Antibody Substitutions at the Surface of an Acyl Carrier Protein

The target is an acyl carrier protein from Enterobacteriaceae: MPPSLAEVIHLIRSRCDGAPGFITTETRLVSGLGFCSDDMEELLHEAEWRFGVRFPSDENALRELFTLRPHEYLLTPQESQPLSPAWVLCRLRGAPLPVQADISVGDFFRGLTALCLKGGEM

The starting design is an antibody Fv: VH: QVQLVQSGAEVKKPGASVKVSCKAFGYTFTNYGMHWVRQAPGQGLEWVGWINPGSGNTRYAQKFQGRVTMTRDTSISTAYMELSRLRSDDTAVYYCARSLSEFSYRIMGYWGQGTMVTVSS VL: DIQMTQSPSSVSASVGDRVTIACQASQSISSFLNWYQQRPGKAPQLLIYKASTLQSGVPSRFSGSGSGTDFTLTINSLQPEDFATYYCQQYKSQTLTFGGGTKLEIK

The site is largely helical, with an acidic stretch from D38 to E48, then W49 and R50, and a neighboring patch formed by H10, L11, S14 and R15. Antibody residues carry the prefix HC (heavy chain) or LC (light chain) and are numbered sequentially along each chain; residues without a prefix are the target's. Every structure and outcome here is a computed prediction, not a laboratory measurement.

The first step is HC H35->Q + HC Y105->R. The histidine rests against W49, while the tyrosine lies against W49 and R50 and has a backbone hydrogen bond with E46. The variant greatly underperforms the starting design in silico and is dropped. It has no reliable placement on the target, perhaps because two rings around W49 disappear at once.

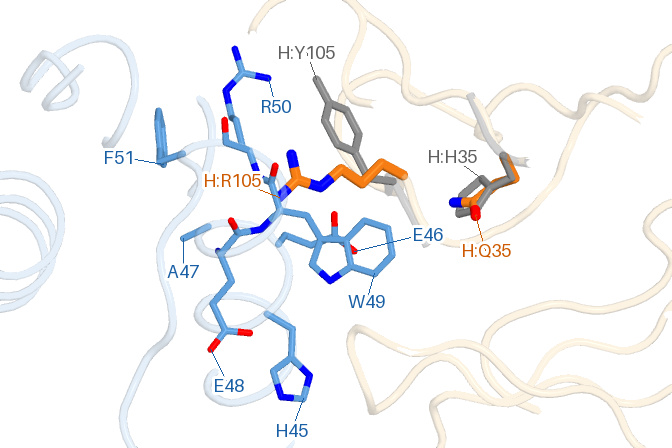
HC H35->Q + HC Y105->R overlaid on the earlier pose near E46, W49 and R50, with old side chains gray, new ones orange and target residues blue. Only one of the repeated predictions is pictured each time, with dashes for its possible hydrogen bonds; the text counts only contacts that most of the models share.

Next comes HC Y105->Q + HC R106->K. Beside the same tyrosine, the arginine touches W49, hydrogen-bonds to H45 and forms a salt bridge with E46. The pair is superior by the score and becomes the best design so far. Both new residues touch W49 and have backbone hydrogen bonds with E46, and the lysine keeps the bond to H45. Elsewhere, HC N52 gains a bond to the W49 backbone, and salt bridges join HC R59 to E48 and HC E102 to R50, while some contacts with S14, D39 and E41 lapse. Slimmer side chains may let the antibody settle differently, though neither substitution can be credited alone.

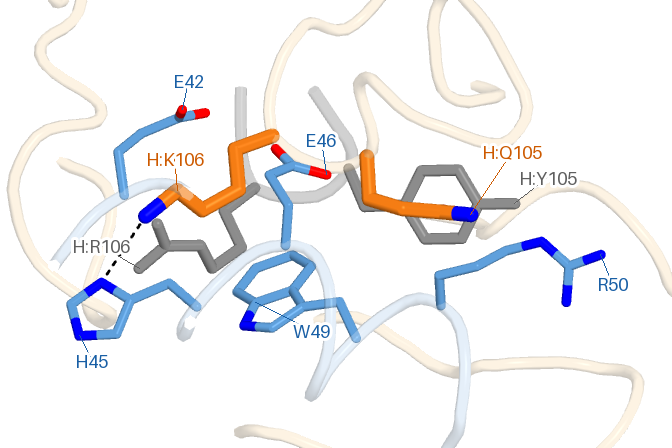
HC Y105->Q + HC R106->K beside H45, E46, W49 and R50.

In HC N52->S + LC Y91->R, the asparagine being replaced bonds to the backbone of W49 and R50, and the tyrosine only grazes E42. This step is predicted to diminish binding sharply and is discarded. No dependable pose emerges. Serine may be too short to reach the backbone, or arginine may fit poorly at the interface.

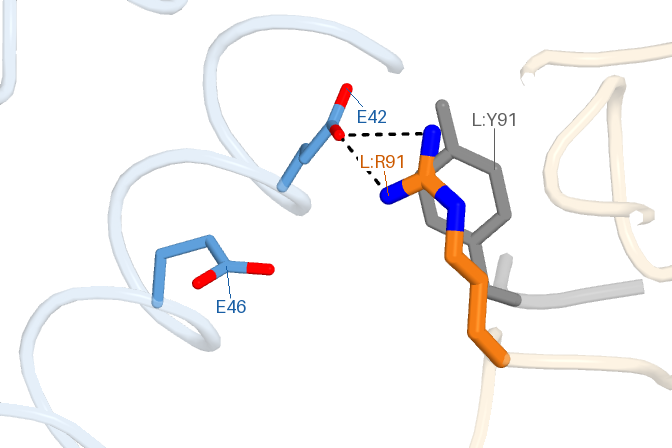
LC Y91->R near E42 and E46.

HC W50->R + HC K106->R alters two neighbors of W49, the lysine also contacting H45 and E46. The result is far inferior by the score and is set aside, with its pose uncertain. Since the starting design accommodates HC R106, suspicion falls mainly on replacing the aromatic HC W50 with a charge.

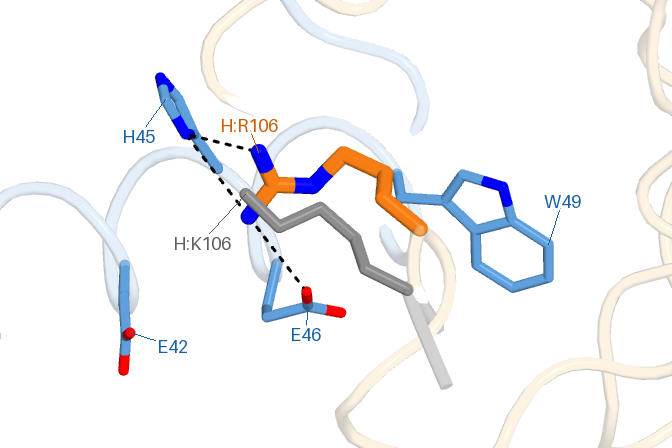
HC K106->R among E42, H45, E46 and W49.

The following step, HC E102->Y + LC S93->N, changes a glutamate paired with R50 and a serine with no lasting target contact. It is predicted to be very harmful and is not kept. The complex cannot be modelled with confidence. Losing the negative charge opposite R50 is a plausible cause, although the serine's part is not tested separately.

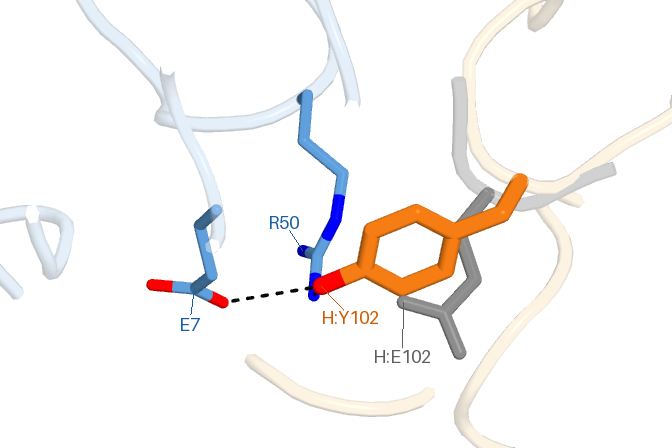
HC E102->Y near E7 and R50.

HC P53->L + LC K50->D replaces a proline that makes no steady contact and a lysine that now bonds to the R15 backbone and pairs with D17. This variant outperforms the best design so far in silico, and both substitutions are carried forward. Neither new residue engages the target consistently, so the contacts do not explain the gain.

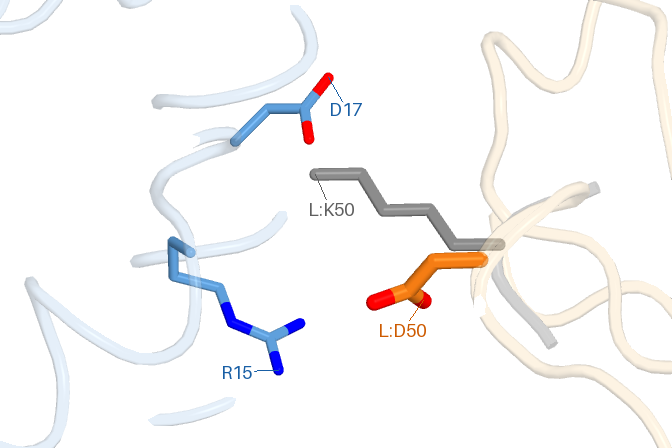
LC K50->D with R15 and D17.

Two asparagines change in HC N31->H + HC N52->G. The first leans on R50, and the second bonds to the backbone of W49 and R50. Predicted binding falls steeply, and both asparagines stay. The variant finds no convincing pose. Glycine has no side chain to offer a hydrogen bond, and the bulkier histidine may sit poorly beside R50.

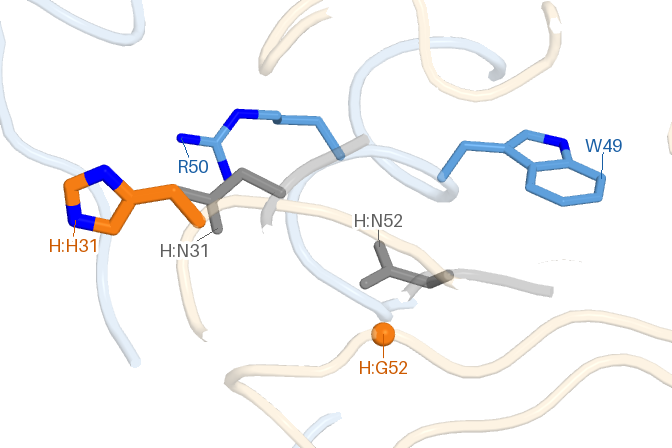
HC N31->H + HC N52->G beside W49 and R50.

HC Q105->L is a single substitution at a residue that touches W49 and shares a backbone hydrogen bond with E46. It underperforms badly in silico and is rejected. No trustworthy pose remains. Leucine is close to glutamine in size, which suggests that the polar amide or the less crowded shape near the backbone matters.

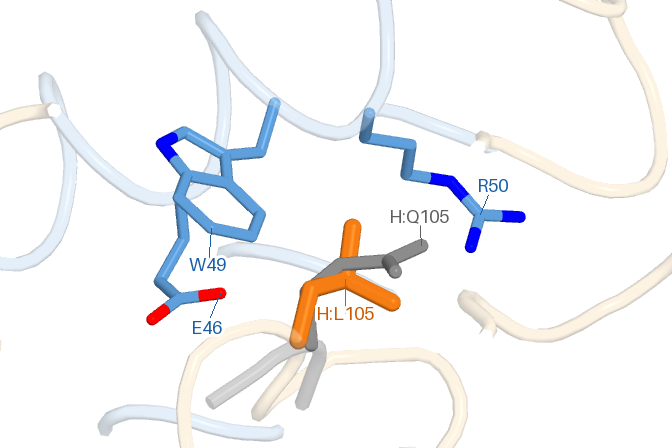
HC Q105->L next to E46, W49 and R50.

HC F103->W concerns a ring lying against E7, H10, L11 and R50, at a residue with backbone hydrogen bonds to S14 and R15. The substitution is predicted to boost binding and joins the best design so far. Tryptophan keeps the same partners. Its larger ring probably covers more of the surface offered by L11 and the nonpolar parts of the surrounding side chains.

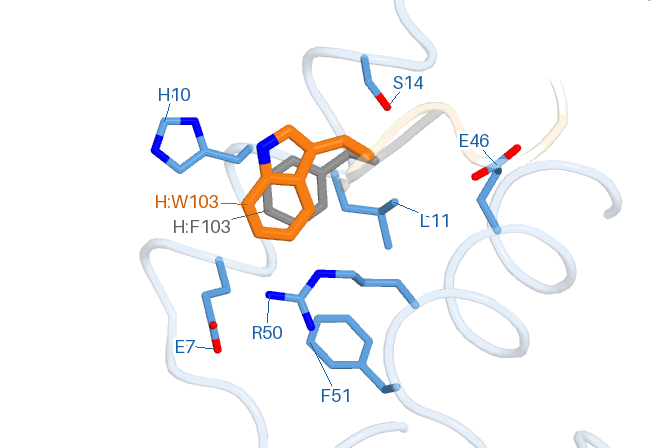
HC F103->W among E7, H10, L11, S14 and R50.

With HC N31->S + HC K106->P, the affected residues are the asparagine against R50 and the lysine, which now touches W49 and forms a salt bridge with E42. By the score the variant is far inferior, and it is abandoned. Its placement is unresolved. Proline removes a charge facing the acidic helix and restricts the loop backbone, either of which could contribute, as could the shorter serine.

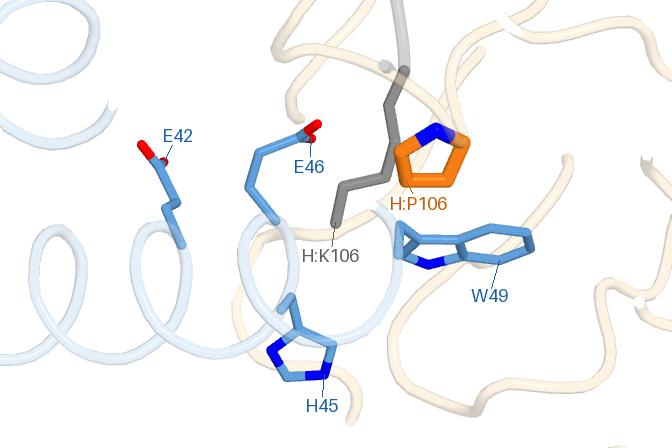
HC K106->P near E42, H45, E46 and W49.

HC Q105->Y + LC S30->H exchanges the glutamine beside E46 and W49 and a serine hydrogen-bonded to D38. The prediction is that this is strongly harmful, so neither is retained. There is no reliable pose to inspect. Tyrosine is tolerated here in the starting design, so it may suit the altered loop less well, or histidine may disturb the contact with D38.

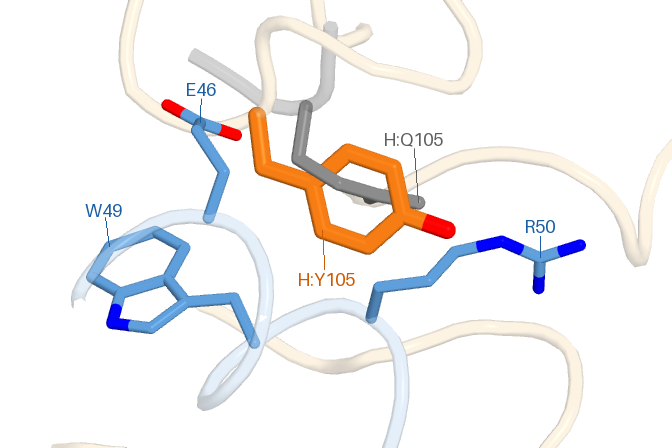
HC Q105->Y beside E46, W49 and R50.

The next step is HC R59->K + HC S104->G. The arginine pairs with E48 and touches W49, close to the like charge of R54; the serine hydrogen-bonds to R15. The variant underperforms by a wide margin in silico and is dropped. Lysine still meets W49 but makes no salt bridge, and glycine merely brushes E46. HC W103 trades its backbone bond with S14 for simple contact, while HC N52 gains a bond to the R50 backbone and HC K106 one to H45. These gains apparently cannot offset the lost links to E48 and R15, or the flexibility that glycine may add.

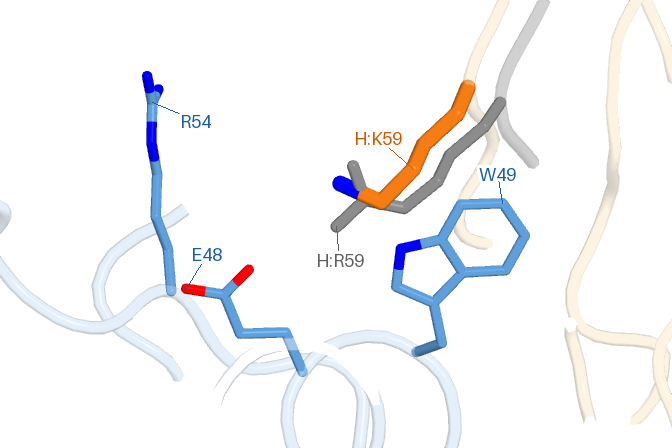
HC R59->K with E48, W49 and R54.

HC W50->M changes only the tryptophan that lies against the target's W49. It is predicted to diminish binding greatly, and the tryptophan stays. The variant cannot be placed confidently. Methionine is hydrophobic but flexible, so this result, together with the earlier arginine, suggests a need for a broad, rigid ring.

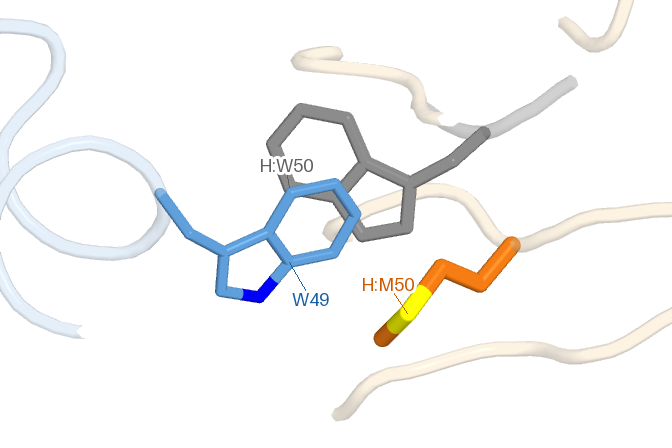
HC W50->M opposite the target's W49.

HC N52->D + LC S30->T modifies residues that hydrogen-bond to the W49 backbone and to D38, respectively. The pair proves far inferior by the score and is left behind, without a credible pose. Aspartate cannot donate a hydrogen bond as asparagine does, which fits the poor results of variants with serine or glycine there. Each of those tests includes a second substitution, however, as this one does.

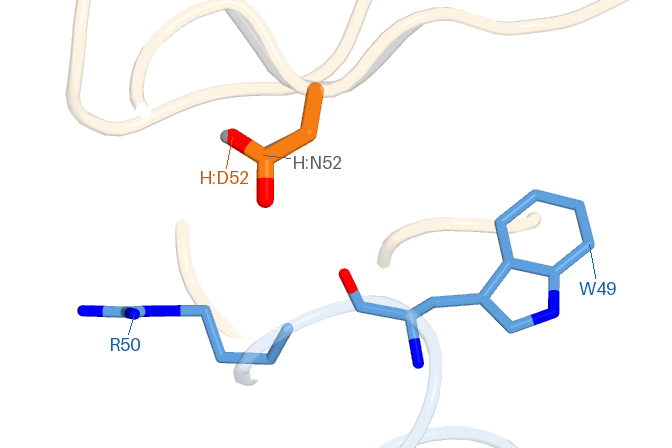
HC N52->D overlaid on the earlier pose near W49 and R50.

HC W103->F + HC K106->P alters the ring against E7, H10, L11 and R50, along with the lysine paired with E42. In silico it underperforms severely and is not adopted. Phenylalanine stays on the patch but loses E7 and the backbone bond with S14, while proline touches W49 without the salt bridge. Despite new hydrogen bonds elsewhere, HC N31 leaves R50, HC N52 loses the W49 backbone, and the salt bridge between HC R59 and E48 breaks. Phenylalanine has already ranked below tryptophan, and proline probably adds to the cost.

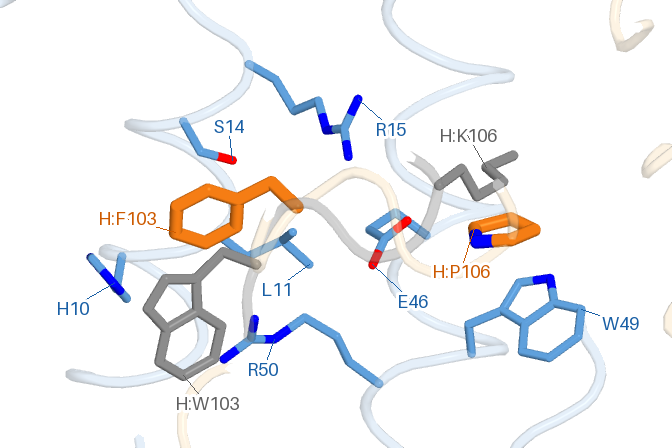
HC W103->F + HC K106->P among H10, L11, S14, E46, W49 and R50.

HC Q105->R again replaces the glutamine that contacts E46 and W49. It is predicted to be highly harmful and is discarded. No well-defined pose results. Although acidic residues lie nearby, a long, positive side chain may be crowded here or repelled by R50.

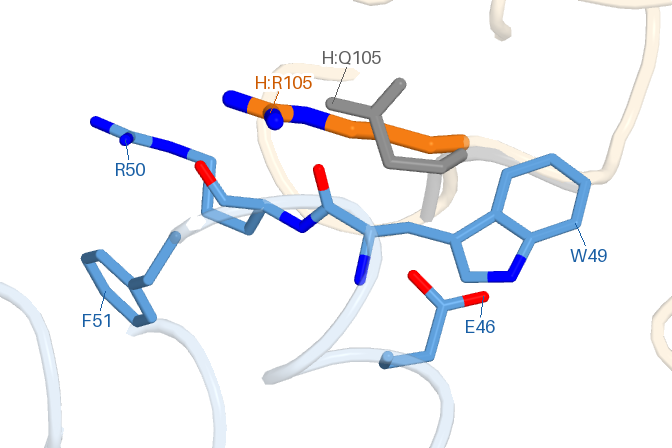
HC Q105->R overlaid on the earlier pose near E46, W49, R50 and F51.

The best design overall carries HC P53->L + HC F103->W + HC Y105->Q + HC R106->K + LC K50->D. It is far superior to the start by the score, and its interface is predicted with moderate confidence.

Its sequence is: VH: QVQLVQSGAEVKKPGASVKVSCKAFGYTFTNYGMHWVRQAPGQGLEWVGWINLGSGNTRYAQKFQGRVTMTRDTSISTAYMELSRLRSDDTAVYYCARSLSEWSQKIMGYWGQGTMVTVSS VL: DIQMTQSPSSVSASVGDRVTIACQASQSISSFLNWYQQRPGKAPQLLIYDASTLQSGVPSRFSGSGSGTDFTLTINSLQPEDFATYYCQQYKSQTLTFGGGTKLEIK

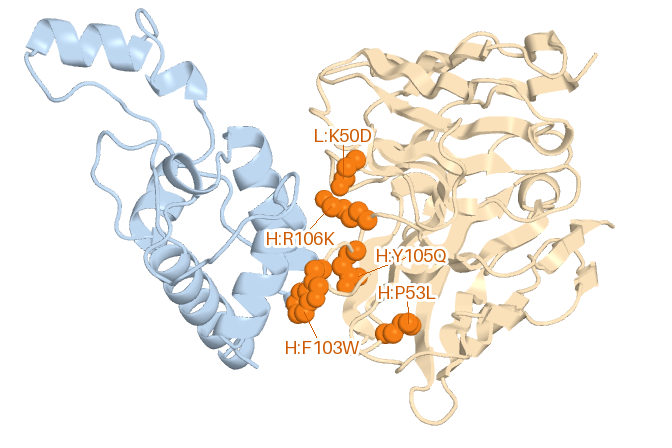
The whole final complex, with the target pale blue, the antibody pale orange and side chains that differ from the start as orange spheres.

The predictions favor a binder that surrounds W49 and covers the H10 and L11 patch with a large ring. Single substitutions give the clearest evidence: tryptophan is preferred at HC 50 and HC 103, and glutamine over leucine or arginine at HC 105. Paired substitutions suggest, less firmly, keeping HC H35 against W49, an amide at HC N52 for the target backbone, and small hydroxyl side chains at HC S104 and LC S30. The favored design also matches charges locally, with HC E102 facing R50, HC R59 facing E48, HC K106 facing E42 and the untested LC K92 facing D38 and E41. The predictions argue against removing rings around W49, placing proline at HC 106, or assuming that a similar size or charge will preserve a polar contact.